Mutating a minibinder against an anti-sigma factor antagonist

The target is the anti-sigma factor antagonist of a Chloroflexota bacterium.

Target sequence: MVETTQFDKVDVIKASGRIDSHTAPELKEAFDGLLEKKRYSLVIDMSEIDFLSSSGVWVLLETQKRCRRRKRGDLVIASANDNIQKTLDLAGLMHFMKMYEDVDAAVGSF

Starting binder, our first reference: NNMSPEDKALDVQVKVQKDLMEAAEKNLDAFLEALRKGAKEAGVELKEEVVDAVETLVKTKKLTPDQQVFLGQYVISGGKKARKKVVKAAQ

Structure prediction before any mutation:
């Protein structure tokens, strides 16, 4: 399940449950919709995510690339649990993505 | 290309991740070929013992396509320490 909340120029995308090959397209569609509206300052709220597949990781990386193009913005991560943080570390995302303890901190980073 | 080094690294990471995902869904030989190509694109020299170790781990631990992609990315992105760890784990 994917929900979006807008805070001025920042959008928070909240996903819950498993992000796998079946659900990653829904997450990608949500990001793509925001990019079509020229919204480039994005937060992924991971507080209710318990699993992240390689396809989910690719969606995050591909979206961040599009946000950063011409220095327009970024995609940052909020509230990832320990298991998700380990997944992101193994996938190499720790080199590219900023992580925040909660959504308020992530929104405030913009 | 006028991209910053960080932007170029992200671009490569996105492409490598996608190529590994697609190859892992096909078969192990395709995956290992994508691993070699991805390493080359990332400027990483993969010694044959590393590729052999990845193959061994995939077979003996029966890694899913998803797990294969994470292993491949770890080997490419994690430096010599990661590659040595993978080789040791395959022994």
């Amino acid at each position: 399940m994917v929900e979006t909340t807008q805070f001025d120029k920042v959008d928070v995308i909240k996903a819950s449950g498993r992000i796998d090959s079946h659900t990653a397209p829904e997450l990608k569609e949500a990001f793509d919709g925001l990019l079509e509206k020229k919204r480039y300052s994005l937060v992924i709220d991971m507080s209710e995510i318990d699993f992240l597949s390689s396809s989910g990781v690719w969606v995050l990386l591909e979206t961040q690339k599009r946000c950063r193009r011409r220095k327009r913005g970024d995609l940052v991560i909020a509230s990832a649990n320990d298991n998700i943080q380990k997944t992101l570390d193994l996938a190499g995302l720790m080199h590219f993505m900023k992580m925040y303890e909660d959504v308020d901190a992530a929104v405030g980073s913009f | 290309n006028n991209m910053s080094p960080e932007d170029k690294a992200l671009d490569v990471q996105v492409k490598v991740q996608k190529d590994l995902m697609e190859a892992a869904e096909k078969n192990l030989d395709a995956f290992l070929e994508a691993l070699r190509k991805g390493a080359k694109e990332a400027g990483v020299e993969l010694k044959e013992e590393v590729v052999d170790a990845v193959e061994t781990l995939v077979k003996t631990k029966k890694l899913t396509p998803d797990q294969q992609v994470f292993l491949g990315q770890y080997v490419i992105s994690g430096g010599k320490k990661a590659r040595k760890k993978v080789v040791k784990a395959a022994q």

All structures and binding outcomes here are computed predictions, not experimental measurements.

1. The first variant is Q17N/R36K. Gln17, on the binder's helix 1, hydrogen bonds to the backbone of target Ser54 and lies against Trp58; Arg36, on helix 2, has no consistent target contact. The prediction is a large regression from the reference, with no reliable placement of the binder. Since position 36 is away from the interface, the likelier cause is Asn17, perhaps too short to reach glutamine's partners.

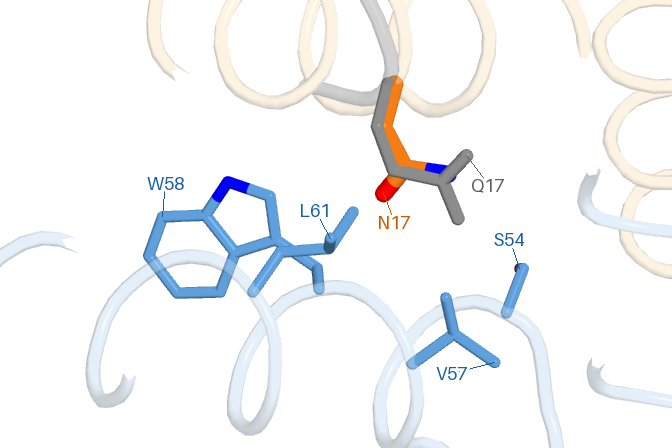
Q17N, with the old side chain in gray, the new one in orange, and target Ser54, Val57, Trp58 and Leu61 in blue. Throughout, dashed lines are the polar contacts of just the one model drawn; the text goes by what most predictions agree on, which may be fewer bonds.

2. Q17L/R36K replaces the same two residues, including the glutamine beside target Ser54 and Trp58. The predicted effect on binding is an improvement, and this variant becomes the reference. Leu17 gives up the hydrogen bond and nestles against target Val57 and Trp58, while binder Asp7 gains a salt bridge to target Arg68. Both variants so far carry Lys36, so their difference lies at position 17, where the surface seems to suit a hydrophobic side chain.

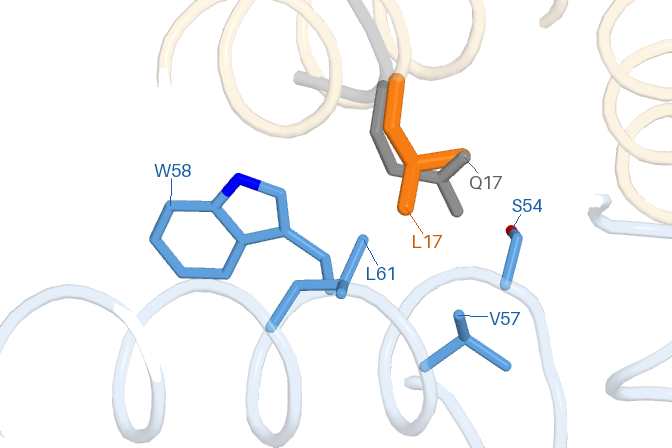
Q17L beside target Ser54, Val57, Trp58 and Leu61.

3. L10I/Q13Y changes neighbours on helix 1: Leu10 touches target Gln64, Lys65 and Phe96, and Gln13 shares Phe96. The modelled interface becomes much weaker, and the binder has no well-defined position. Isoleucine's branching near the backbone or tyrosine's bulk could be responsible, but this variant cannot separate them.

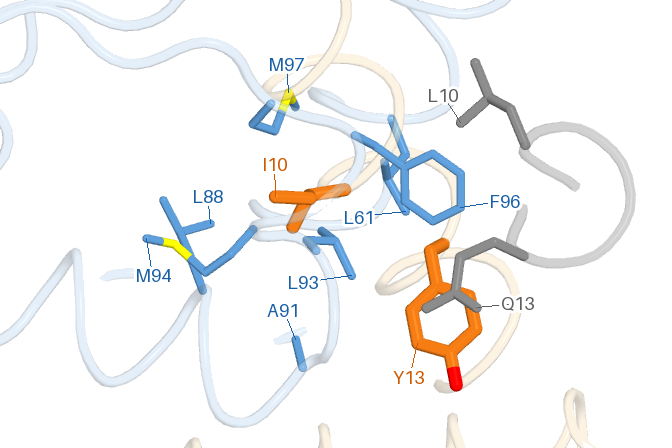
L10I/Q13Y superimposed on the reference pose, with target residues including Leu61, Leu93 and Phe96.

4. L17A trims the leucine resting on target Val57 and Trp58. With the reference as baseline, it lowers predicted affinity. Ala17 only grazes target Trp58 and Leu61, which suggests that being nonpolar is not enough: the side chain must also fill the space.

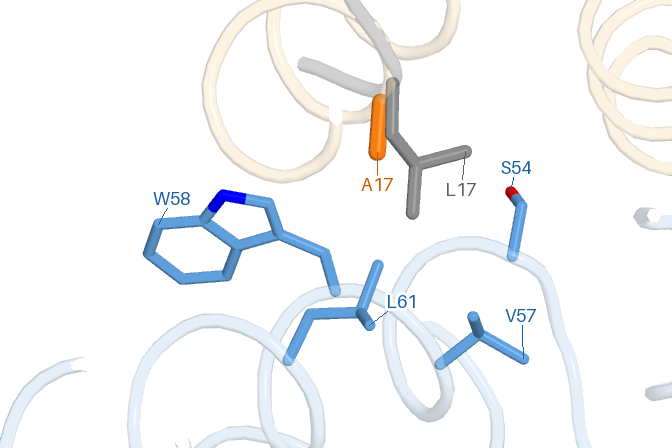
L17A facing target Ser54, Val57, Trp58 and Leu61.

5. L17D puts a carboxylate where leucine meets target Val57 and Trp58. Predicted binding falls far below the reference, and no dependable complex emerges. Aspartate resembles leucine in shape, so the probable difficulty is stripping water from a charge to bury it against a hydrophobic surface.

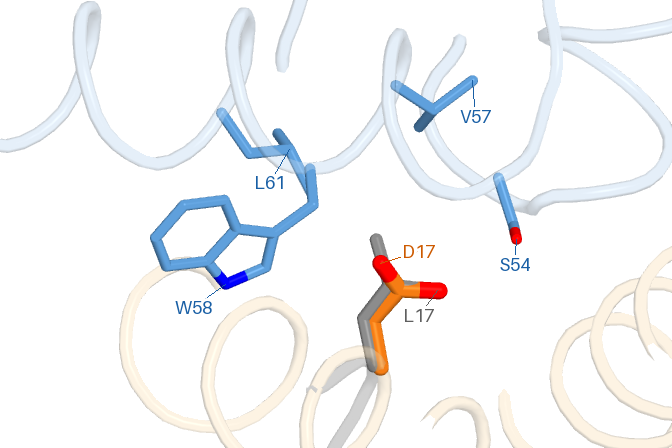
L17D overlaid on the reference pose, near target Val57, Trp58 and Leu61.

6. L10I/K18Y alters Leu10, which contacts target Gln64, Lys65 and Phe96, and Lys18, which lies along target Trp58. The effect is a large reduction in computed binding. Ile10 meets target Lys65, Arg68 and Phe96, and Tyr18 stays on Trp58, but the binder loses its Asp7 salt bridge and the contact from Phe70 to target Ala91. Phe70 is on helix 4, so the disturbance appears to spread, though from which mutation is unclear.

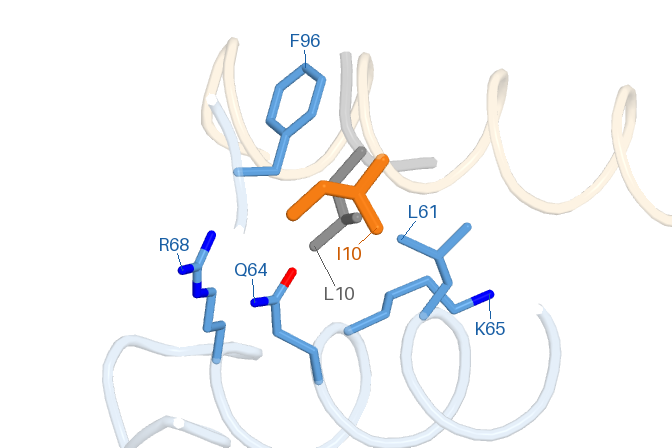
L10I among target Leu61, Gln64, Lys65, Arg68 and Phe96.

7. M21D/D66Q involves both contacting helices. Met21 covers target Ser54, Ser55 and Trp58; Asp66, on helix 4, touches target Ser53 and hydrogen bonds to the backbone and side chain of Ser54. The interface is predicted to become far weaker, with the docking left uncertain. Lost methionine packing and disrupted hydrogen bonding are both plausible causes.

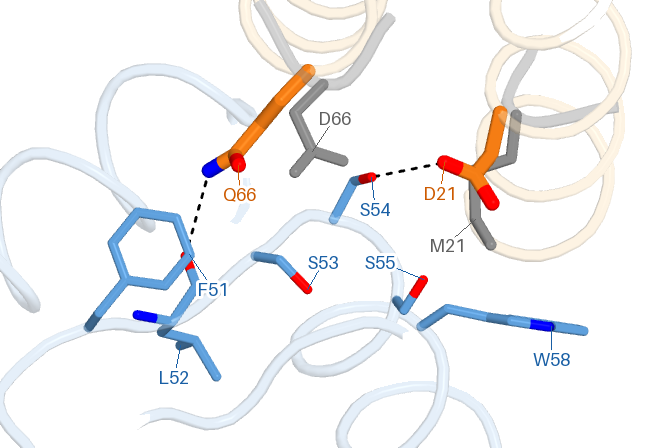
M21D/D66Q around target Ser53, Ser54, Ser55 and Trp58.

8. A9W/M21T enlarges Ala9, next to target Phe96, and shortens Met21, over target Ser54, Ser55 and Trp58. Relative to the reference, this sharply lowers predicted affinity. Trp9 still meets Phe96, and Thr21 hydrogen bonds to Ser54. However, the binder's Asp7 salt bridge goes and its Leu10 leaves target Gln64 and Phe96, possibly displaced by the bulky indole.

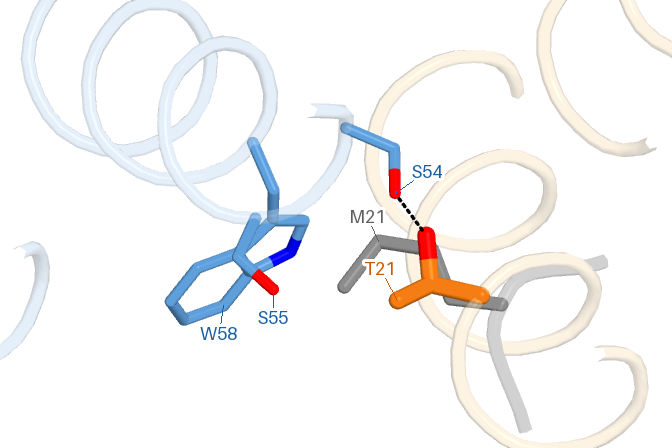
M21T with target Ser54, Ser55 and Trp58.

9. M21T alone replaces the methionine spanning target Ser54, Ser55 and Trp58. The prediction is a regression from the reference. Thr21 again hydrogen bonds to Ser54, and binder Asp7 again loses its salt bridge. The new bond apparently does not repay methionine's broader packing. The drop is smaller than in the double variant, implying that A9W adds a cost of its own there.

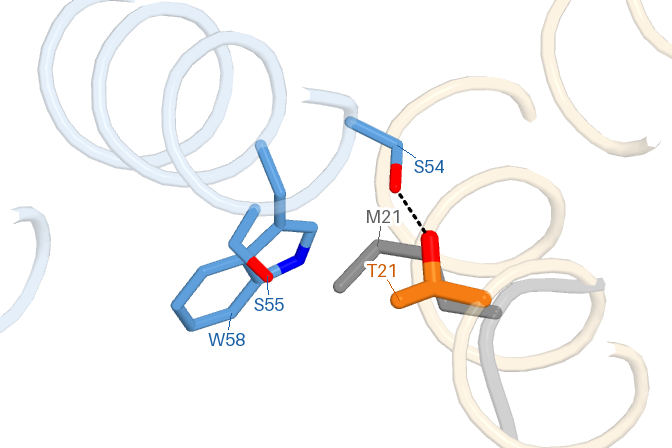
The single mutation M21T beside target Ser54, Ser55 and Trp58.

10. V69K exchanges a compact helix 4 residue, in contact with target Ser54, for a long cationic one. Its predicted effect on binding is a severe reduction, and the binder cannot be placed with confidence. Lysine may have neither room nor enough water for its charge at this spot.

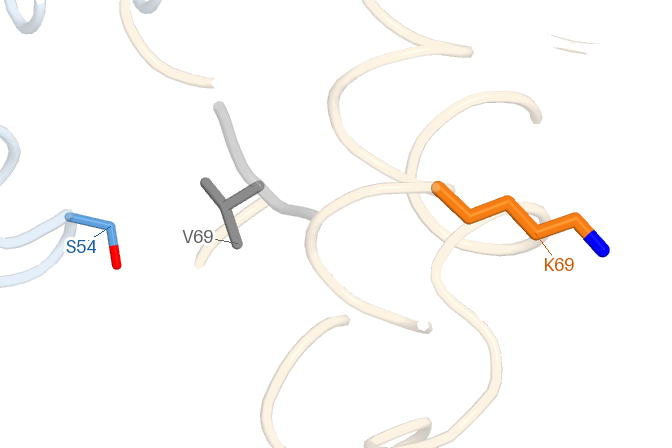
V69K superimposed on the reference pose, next to target Ser54.

11. E6M/L10Y changes Glu6, which only brushes target Arg68 and Phe96, and Leu10, against target Gln64, Lys65 and Phe96. The computed interface becomes much weaker. Locally it looks attractive: Met6 reaches Phe96, while Tyr10 contacts target Leu61, Lys65 and Phe96 and hydrogen bonds to Gln64 and the Leu61 backbone. But the binder loses the Asp7 salt bridge and the packing of Ala9 and Asp11, so accommodating the new residues may cost more than they contribute.

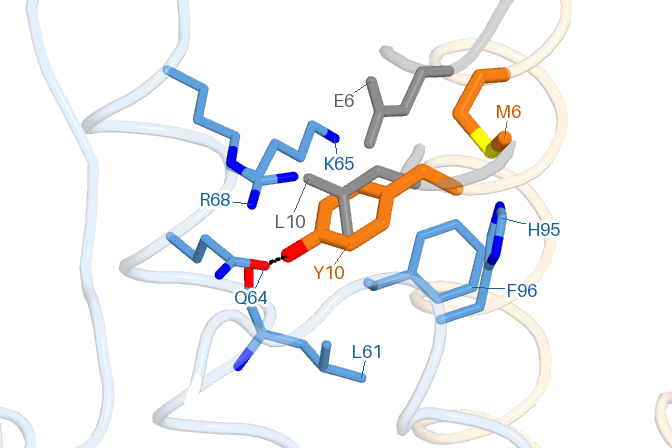
E6M/L10Y with target Leu61, Gln64, Lys65, Arg68, His95 and Phe96.

12. L10N/L17N substitutes amides for the leucines facing target Gln64, Lys65 and Phe96 at one site, and Val57 and Trp58 at the other. Expected affinity drops far below the reference baseline, with no trustworthy binding mode. This fits a need for hydrophobic packing along helix 1 and echoes the earlier Asn17 variant, although each mutation's share is unknown.

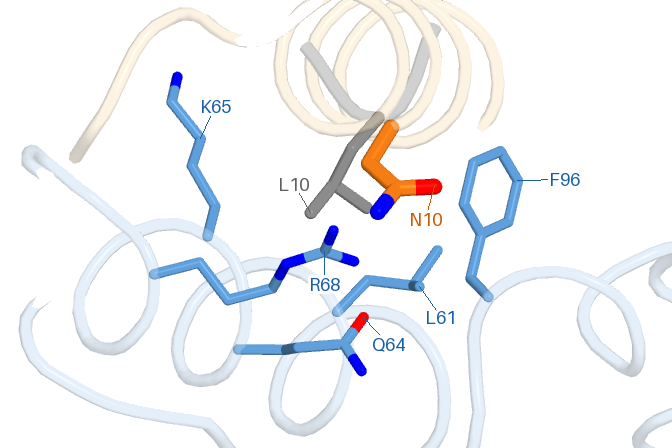
L10N overlaid on the reference pose, near target Gln64, Lys65 and Phe96.

13. Q13L/K18L introduces leucines where Gln13 meets target Phe96 and Lys18 meets target Trp58. The result is a large predicted regression from the reference. Each leucine keeps its aromatic partner, but the binder shifts, losing the Asp7 salt bridge and the contacts of Ala9 with target Phe96 and Leu10 with target Gln64. One or both of the original polar side chains may help set the helix's position.

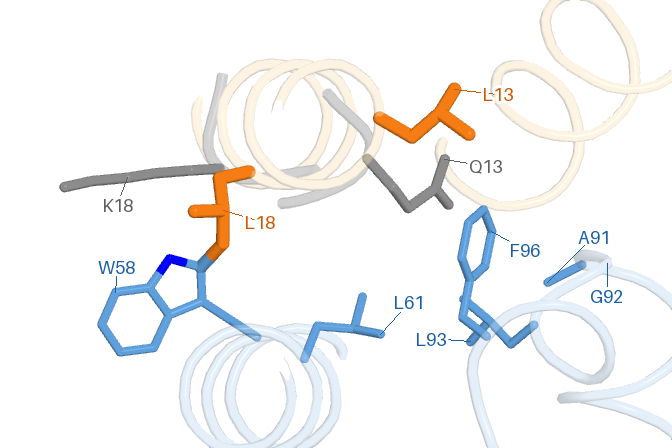
Q13L/K18L with target residues including Trp58, Leu61 and Phe96.

14. D66I/Y74H changes two helix 4 residues: Asp66, which touches target Ser53 and hydrogen bonds to Ser54, and Tyr74, which leans on target Leu90 and shares a backbone hydrogen bond with it. The effect on modelled binding is a large reduction, and the binder's placement is unresolved. Isoleucine cannot make aspartate's side-chain hydrogen bonds, a plausible cause, but His74 may also contribute.

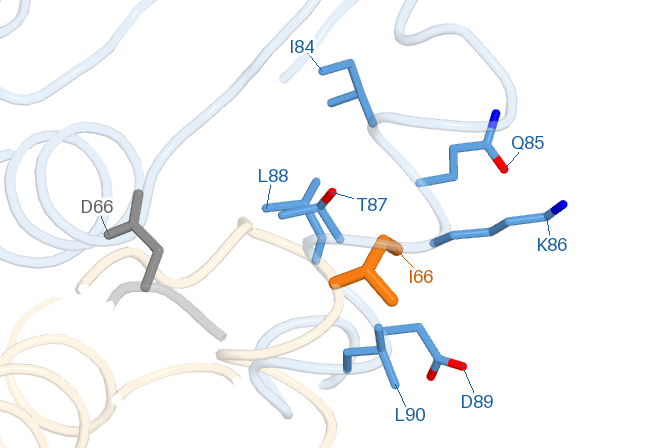
D66I laid onto the reference pose, with the target stretch from Ile84 to Leu90.

15. Q73L replaces the helix 4 glutamine that sits against target Ala91. The predicted interface becomes stronger, and this variant is the new reference, carrying Q17L/R36K forward too. Leu73 keeps the Ala91 contact, while binder Val14 loses touch with target Lys65. The contacts alone do not explain the gain; leucine is probably cheaper to bury than an amide near target Leu90, Ala91 and Leu93.

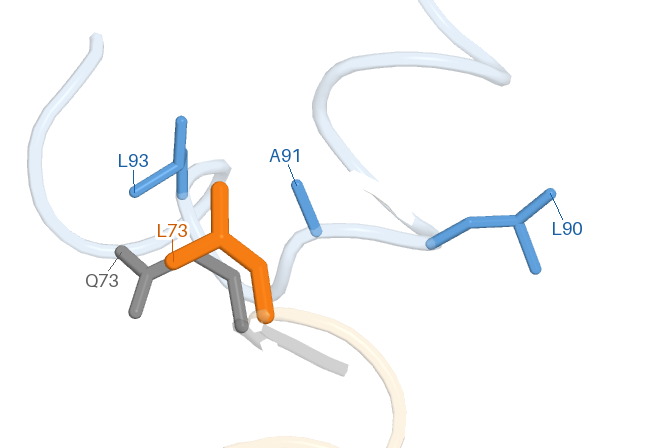
Q73L beside target Leu90, Ala91 and Leu93.

16. L10I/F70M alters Leu10, now touching target Leu61, Gln64, Lys65 and Phe96, and Phe70, which spans target Ser53, Ser54, Val57, Thr87 and Ala91. Predicted affinity stays about at baseline, and the reference is kept. Ile10 meets target Lys65, Arg68 and Phe96, Met70 retains only Ser54 and Ala91, and binder Gln13 gains target Leu61. These hydrophobic replacements seem tolerable together. That casts suspicion on the tyrosines in the earlier L10I variants, though the background differs.

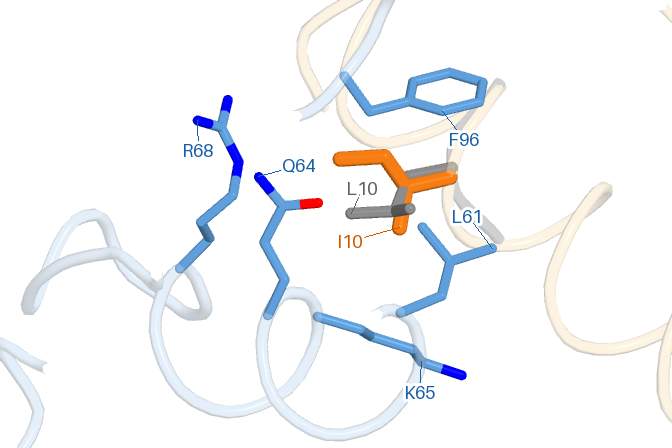
L10I against target Leu61, Gln64, Lys65, Arg68 and Phe96.

17. N2P changes a residue in the binder's N-terminal loop that makes no lasting contact with the target. The prediction is essentially no change, so the reference stands. Pro2 also stays clear of the target, and its backbone constraint presumably matters little outside a helix.

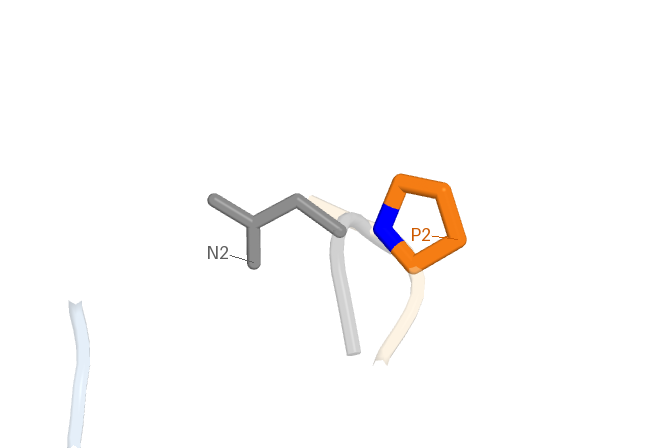
N2P, with no target residue near enough to draw.

18. M3A/F70P replaces Met3, a loop residue that skims target Arg69, and Phe70, spread over target Ser53, Ser54, Val57, Thr87 and Ala91. Judged against the reference, computed binding is greatly reduced. Ala3 has no regular partner, and Pro70 only brushes target Ser54, Leu90 and Ala91. Binder Leu10 loses target Leu61 and Gln64, and binder Asp66 loses Ser53. Proline is the likelier culprit, since it removes the aromatic ring and can distort helix 4, but it is not tested alone.

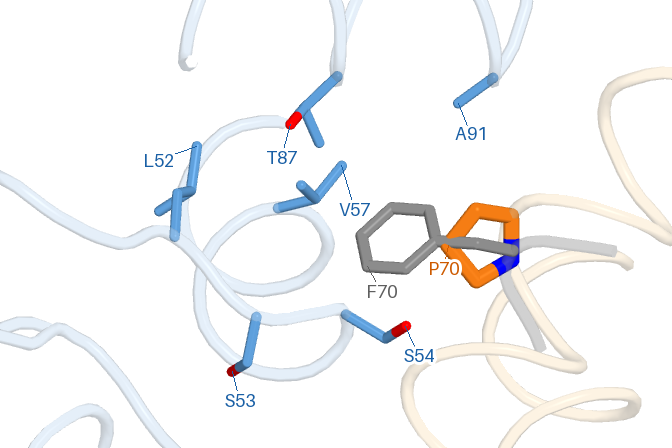
F70P with target Leu52, Ser53, Ser54, Val57, Thr87 and Ala91.

19. V14L enlarges Val14, which sits among target Trp58, Leu61 and Glu62 and hydrogen bonds through its backbone to Trp58. The modelled interface becomes weaker. Leu14 touches the same residues and adds target Lys65, but binder Leu10 loses target Gln64. Valine may already fill this space, so that a longer side chain nudges the helix away.

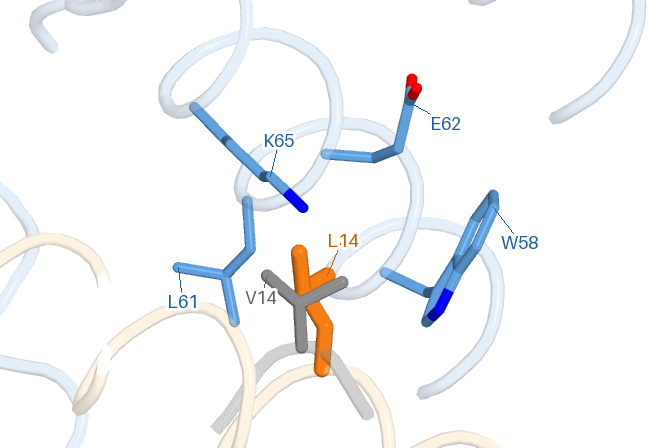
V14L among target Trp58, Leu61, Glu62 and Lys65.

The best design overall is variant 15, carrying Q17L/R36K/Q73L. It is predicted to bind far better than the start, with a confidently modelled interface.

Final sequence: NNMSPEDKALDVQVKVLKDLMEAAEKNLDAFLEALKKGAKEAGVELKEEVVDAVETLVKTKKLTPDQQVFLGLYVISGGKKARKKVVKAAQ

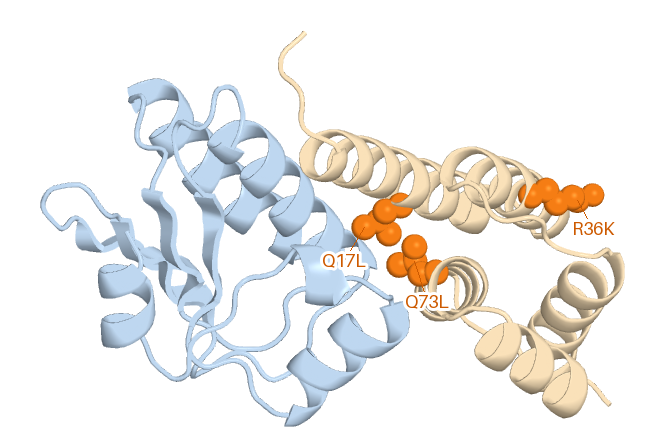
The final complex, with the target in pale blue, the binder in pale orange, and side chains that differ from the start as orange spheres.

The predictions favor a binder that lays helix 1 across target Trp58, Leu61 and Phe96, and helix 4 across target Ser54, Leu90 and Ala91. The clearest preferences are for leucine at binder position 17, against target Val57 and Trp58, and at 73, against target Ala91. Around these, the binder does best with a compact valine at 14 and a long, nonpolar methionine at 21. Leu10 and Phe70 supply broad hydrophobic contact, with isoleucine and methionine tolerated there as a pair.

The favored binder also keeps polar residues: Asp66 hydrogen bonds to target Ser54, Asp11 pairs with target Lys65, and Gln13 and Lys18 lie against the target's aromatic rings, although none of these is tested alone. The predictions argue against small or charged residues at binder position 17, or asparagine there, and against threonine at 21 and lysine at 69. Less directly, the paired mutations warn against proline in helix 4 and bulky aromatics at 9, 10, 13 or 18.